# Designing a minibinder against an anti-sigma factor antagonist

Target, an anti-sigma factor antagonist: MELRTDNRDGYAVIALGGRLTATGAPLLRNAVGDLVTAGESHIVIDMTELQFVDSSGLGALVGGLKSARVAGGDLRIAAVPDAVRTVLHLTNLDRVLRDYPTPESAFDGD

Starting minibinder, 73 residues: SPPLSDEEVIARVERRQGPEAADFYRAVAERRSLGSPEDLERLRREFARDFPEVEEGFRNLIRAFAQMQRLRQ

The two are predicted to dock like this:
């Protein structure tokens, strides 16, 4: 799994590529934790190149969401592939993870 | 005798619970790599306290995996 962080004006982007599973889940948890510790609690996960997510990956997404909200912000998702969107729908996680067409649009309405 | 195929399990679900339930079970059968029922139960317990909106979705998913296991065995 590839992970890249990009700080923008007022929010951060975490871009994921490949497979978000047990090996990648700690990387995502750590990236969110580092951003929150550094004072950035408005985070969007760019899923453009994400191909797969399993239960470990879902745990990391929701854990990150909790961390961001406890810090006064939010964790949102963007450019969600159909395969990942279906998983979010089956689990009702689409009701708690706000979904946007692009990372740039994730916090525009705030 | 050999275990039931996913198609036979889904057909039994359709007869008992209707076509919408069969579609849900079909989607679940295609996604066994998501995790075990035990993995999903751990997530349900972890998430439901802070995010009660996901409780029903996880319960339905866990039930579908468990029922497919029983029908195949």
């Amino acid at each position: 799994m590839e992970l890249r962080t990009d700080n923008r004006d007022g929010y951060a982007v975490i871009a994921l590529g490949g497979r978000l599973t047990a090996t990648g889940a700690p990387l995502l948890r750590n990236a969110v934790g580092d951003l929150v510790t550094a004072g950035e609690s408005h985070i969007v996960i760019d899923m453009t190149e994400l191909q797969f997510v399993d239960s470990s990956g879902l745990g990391a997404l929701v854990g990150g969401l909790k961390s961001a909200r406890v810090a006064g912000g939010d964790l949102r998702i963007a450019a969600v592939p159909d395969a990942v969107r279906t998983v979010l729908h089956l689990t009702n996680l689409d009701r708690v993870l706000r979904d946007y067409p692009t990372p740039e649009s994730a916090f525009d309405g705030d | 005798s050999p275990p039931l195929s996913d198609e036979e399990v889904i057909a039994r679900v359709e007869r008992r619970q209707g076509p919408e339930a069969a579609d849900f079970y079909r989607a679940v059968a295609e996604r066994r790599s998501l995790g075990s029922p035990e993995d999903l139960e751990r997530l349900r317990r972890e998430f439901a306290r802070d995010f009660p909106e996901v409780e029903e979705g996880f319960r339905n998913l866990i039930r579908a995996f468990a029922q497919m296991q029983r029908l195949r065995q």

The site is a largely helical face of the target. Hydrophobic V62, L65, V87, L90, L93 and V96 form much of it, alongside polar S55, T91 and N92 and charged K66 and R95. The binder meets it with helices 2, 3 and 4 and their connecting loops.

All structures and binding outcomes here are predictions, with no experimental measurements behind them. Each design adds one mutation to the template, the best design so far, and is compared with it.

## 1. F58Y

What happens when F58 in binder helix 4 gains a hydroxyl?

Result: F58Y leaves predicted binding about the same. Phenylalanine rests against target T91 and L93, while tyrosine keeps only T91. Binder E53 gains a backbone hydrogen bond to target N92 and a salt bridge with R95, but contacts with target F52 and V96 are lost at binder S33 and E53. These shifts may cancel, and the template keeps F58.

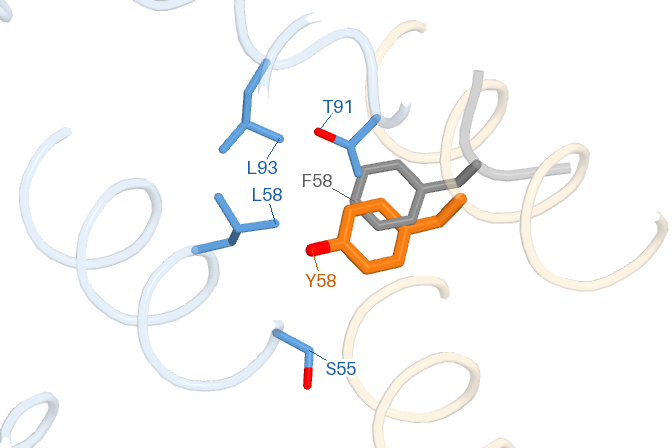
F58Y beside target S55, L58, T91 and L93, with the old side chain gray, the new one orange and target residues blue. Each close-up shows one of several predicted models, with close polar atoms joined by dashes; only those that persist from model to model count as bonds in the text.

## 2. L40V

How does valine fare at position 40 in binder helix 3?

Result: L40V is predicted to weaken binding sharply and is dropped. Leucine only grazes target S55, and valine makes no lasting target contact, although binder R31 gains one with target A83. Valine's shorter reach or poorer fit to a helix may be responsible.

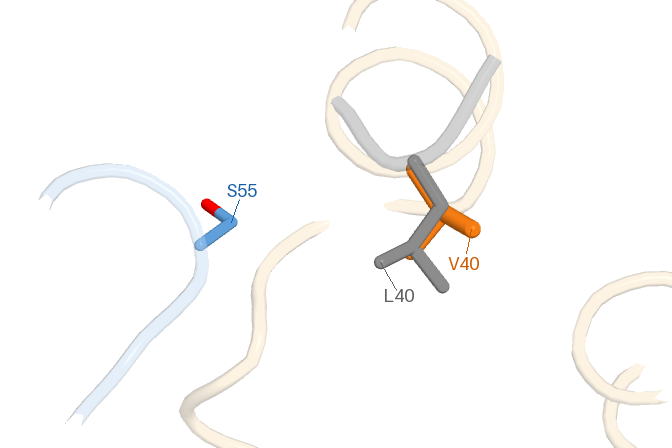
L40V with target S55.

## 3. F24P

What does proline do in place of F24 in binder helix 2?

Result: F24P is less likely to bind, by the model, so F24 stays. Both residues contact target L90. Binder E53 gains a backbone hydrogen bond to target N92, but binder R31, L34 and V54 lose contact with target T86, D54 and V96, respectively. Proline may distort the helix and shift the interface.

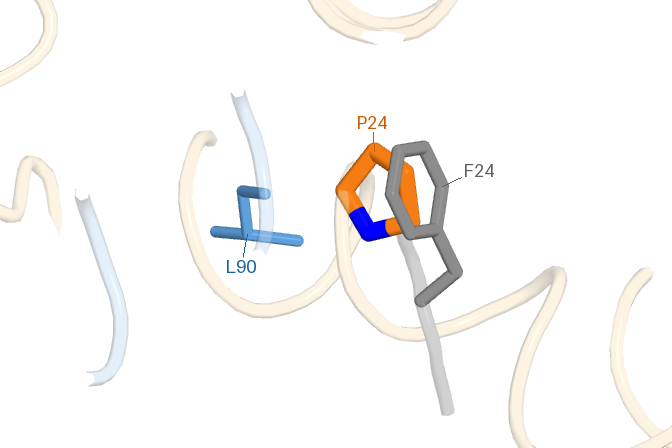
F24P with target L90.

## 4. E56I

What if isoleucine replaces E56 in binder helix 4?

Result: E56I is predicted to strengthen binding, and this design becomes the template. Either residue only brushes target N92, so the benefit is probably indirect. Binder E53 trades its contact with target V96 for a backbone hydrogen bond to N92, binder F58 reaches target L58, and binder S33 leaves target F52.

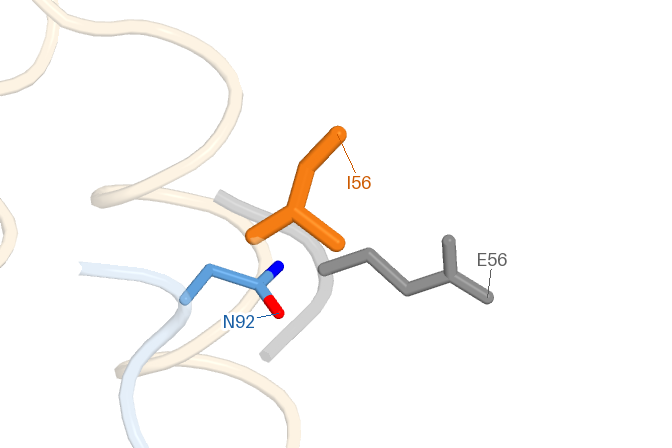
E56I with target N92.

## 5. F24Y

How does tyrosine compare with phenylalanine at binder position 24?

Result: Predicted binding diminishes greatly with F24Y, which is set aside. Tyrosine still lies against target L90 and adds a hydrogen bond to its backbone, while binder R31 loses target T86. The new bond may not repay the cost of taking the hydroxyl out of water.

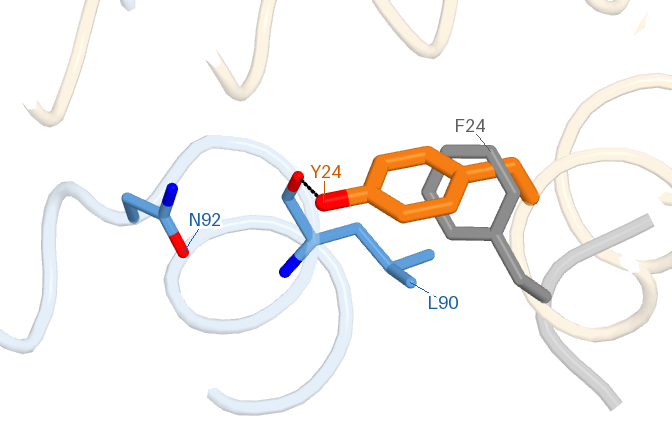
F24Y with target L90 and N92, the old binder laid onto the new pose.

## 6. F24V

And what about valine at that position?

Result: F24V is far less likely to bind, by the model. Valine hardly reaches target L90, against which phenylalanine sits. All three replacements suggest a need for a large, nonpolar side chain that suits a helix, and the template retains F24.

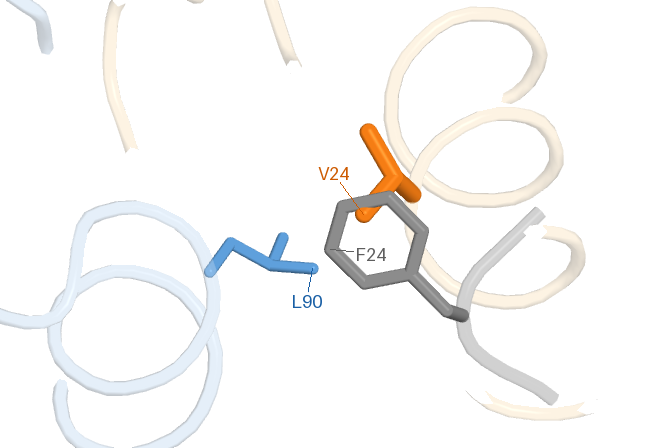
F24V with target L90.

## 7. E53K

What follows from reversing the charge of E53 in binder helix 4?

Result: E53K makes little difference to predicted binding, and E53 stays. Lysine preserves both the backbone hydrogen bond to target N92 and the packing against R95, neither of which requires a negative charge. Binder R49 also moves near the like-charged target K66, without evident net cost.

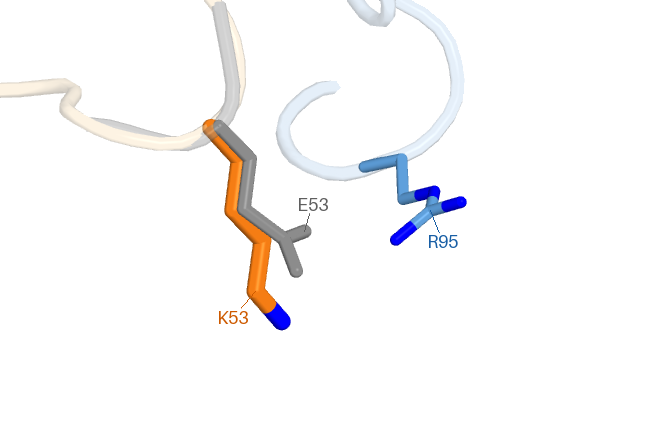
E53K with target R95.

## 8. V54K

What is the effect of lysine at position 54 in binder helix 4?

Result: V54K is predicted to weaken binding severely and is discarded. Valine nestles against target L93 and V96, whereas the lysine variant cannot be placed reliably on the target. Burying a charge among these hydrophobic residues is the likely problem.

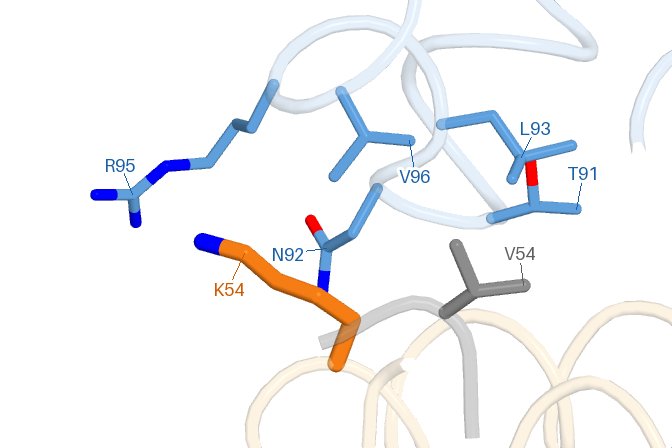
V54K with target T91, N92, L93, R95 and V96.

## 9. L61K

How does lysine fare farther along that helix, at binder L61?

Result: By the model, L61K is much less likely to bind, so L61 remains. Leucine only skims target L90 and T91, yet with lysine no dependable bound arrangement emerges. Such light contacts do not explain the loss; leucine may help support the binder's own fold.

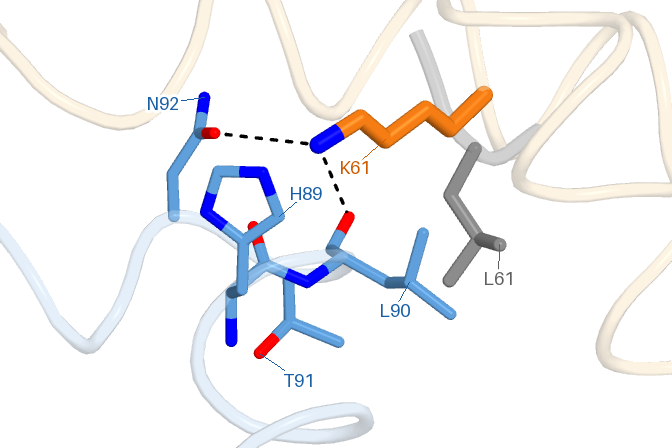
L61K with target H89, L90, T91 and N92.

## 10. G57A

What does adding a methyl group at G57 in binder helix 4 do?

Result: G57A is predicted to diminish binding greatly and is not kept. Glycine lightly touches target L90, T91 and N92. Alanine packs against T91 and N92, but binder F58 loses target L58. Even a methyl may hold the helix away from its preferred position.

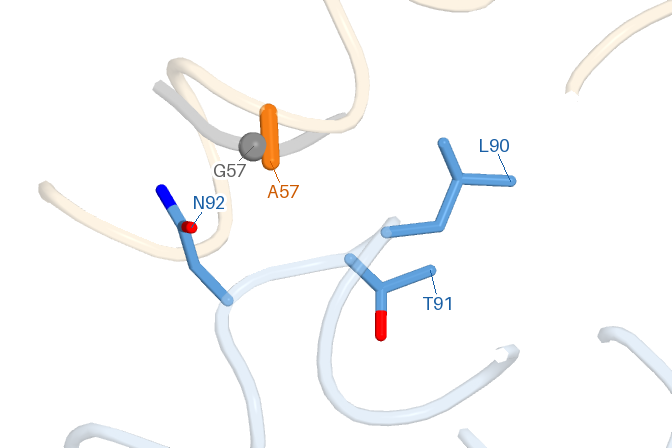
G57A with target L90, T91 and N92.

## 11. V54N

What happens with a neutral, polar residue at binder position 54?

Result: V54N weakens predicted binding markedly, and valine stays. Asparagine keeps the contact with target V96 but loses L93. Binder E53 also loses its backbone hydrogen bond to target N92, binder F58 leaves target L58, and binder R49 nears the like-charged target K66. As with lysine, polarity seems ill suited to this patch.

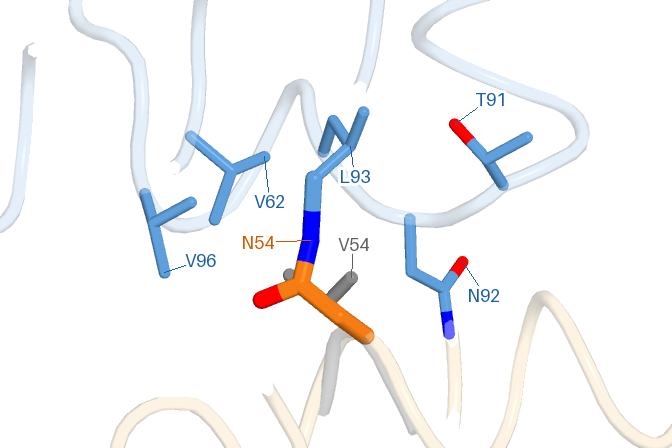
V54N with target V62, T91, N92, L93 and V96.

## 12. L40F

What if binder position 40 carries an aromatic ring?

Result: L40F is predicted to boost binding and joins E56I in the template. Where leucine scarcely meets target S55, phenylalanine packs against both S55 and L58. Binder L34 shifts its packing from target D54 to V87, and binder F58 from target L58 to L93. Taken with L40V, this suggests that greater nonpolar reach helps here.

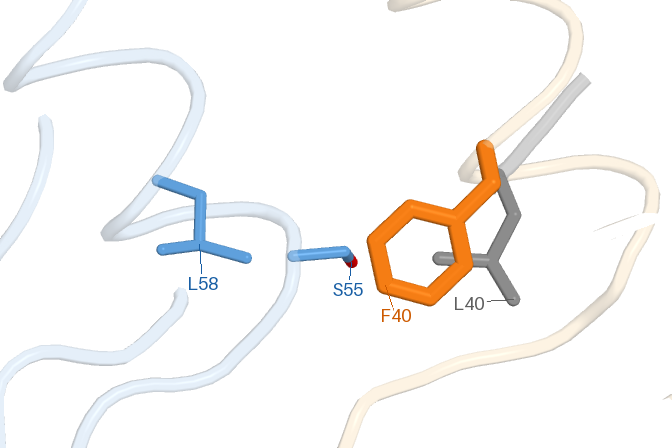
L40F with target S55 and L58.

## 13. L34H

How does histidine behave at L34, in the loop between binder helices 2 and 3?

Result: L34H is far less likely to bind, by the model, and is dropped. Leucine rests on target V87 while its backbone hydrogen-bonds to S55. The histidine variant has no trustworthy placement on the target. Leucine's packing may be what positions the loop for those bonds.

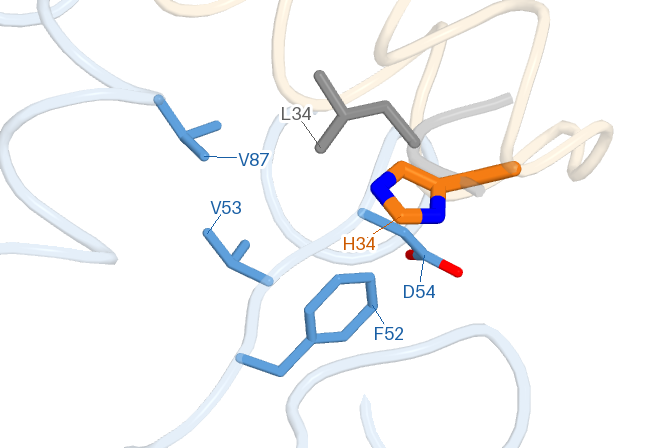
L34H with target F52, V53, D54 and V87, the variant laid onto the earlier design's pose.

## 14. F40H

What changes when the ring at binder position 40 is polar?

Result: F40H is predicted to weaken binding, so F40 stays. Histidine hydrogen-bonds to target S55 but gives up the packing against S55 and L58. Binder L34 and F58 revert to target D54 and L58, and binder F47 loses target G63. Nonpolar packing appears to be worth more here than a hydrogen bond.

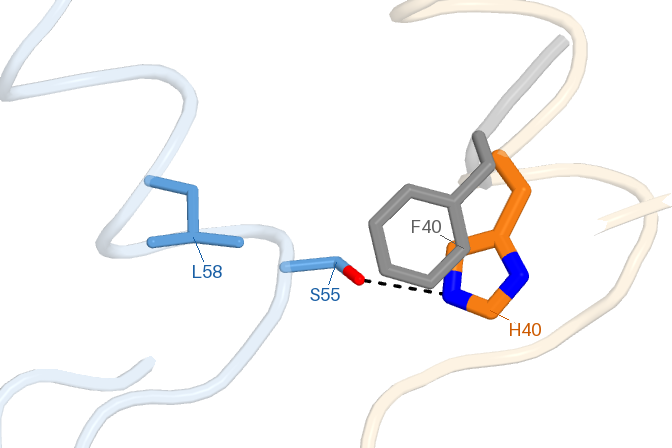
F40H with target S55 and L58.

## 15. V54N

How does asparagine at binder position 54 fare now that the template carries F40?

Result: V54N again diminishes predicted binding sharply and is discarded. Asparagine retains target V96 but not L93, and binder E53 no longer packs against target R95. The loss of L93 in both templates suggests that this contact matters.

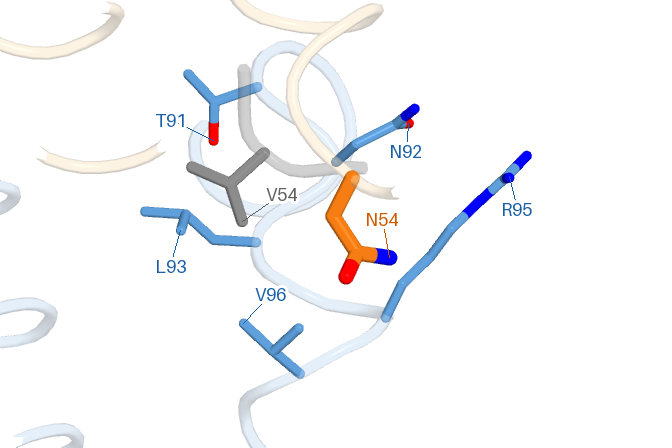
V54N with target T91, N92, L93, R95 and V96.

## 16. I56V

What does shortening binder I56 to valine do?

Result: With I56V, the design is about as likely to bind, by the model, and the template is unchanged. Both residues only graze target N92, which fits the extra methyl contributing little.

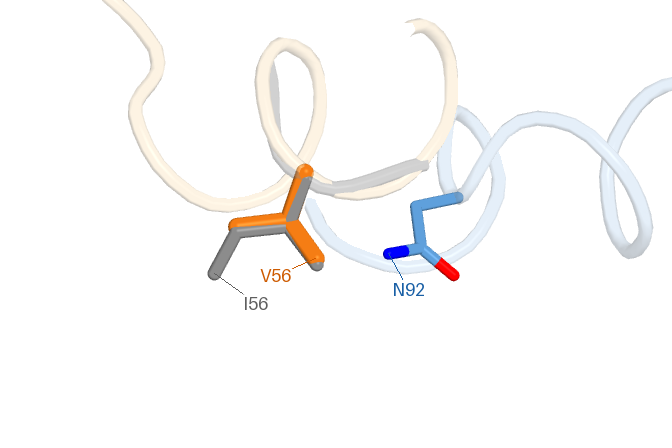
I56V with target N92.

## The best design

The best design carries L40F/E56I and is predicted to bind far more strongly than the starting minibinder.

Final sequence: SPPLSDEEVIARVERRQGPEAADFYRAVAERRSLGSPEDFERLRREFARDFPEVEIGFRNLIRAFAQMQRLRQ

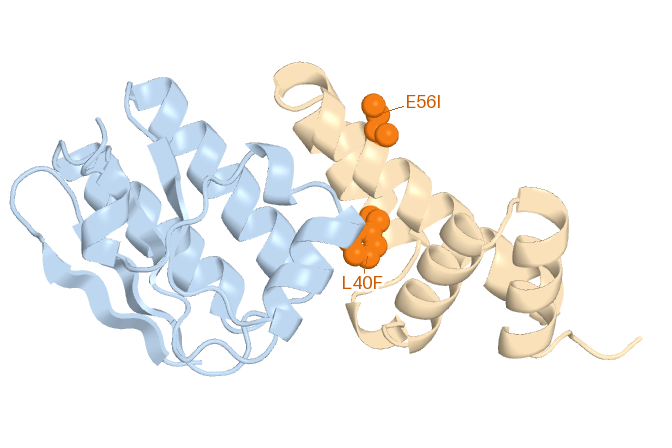
The whole final complex, with the target pale blue, the binder pale orange and the L40F/E56I side chains as orange spheres.

## What does this target want from a binder?

The predictions favor a broad hydrophobic surface: binder F24 on target L90, F40 on target S55 and L58, V54 on target L93 and V96, and an aromatic ring at position 58 by target T91. They also favor leucine at binder position 34, which packs against target V87 and offers its backbone to S55. Binder F47 and F51 cover the area around target V62, and binder D50 forms a salt bridge with target K66, though these three are untested by mutation.

The edge allows more freedom. Binder position 53 accepts either charge, and at position 56 isoleucine is favored over glutamate, with valine doing about as well as isoleucine.

The predictions argue against polar or charged replacements at binder positions 34, 40, 54 and 61, smaller side chains at 24 and 40, tyrosine at 24, and even a methyl at G57. At positions 24 and 40, a nonpolar ring is favored over one that adds a hydrogen bond.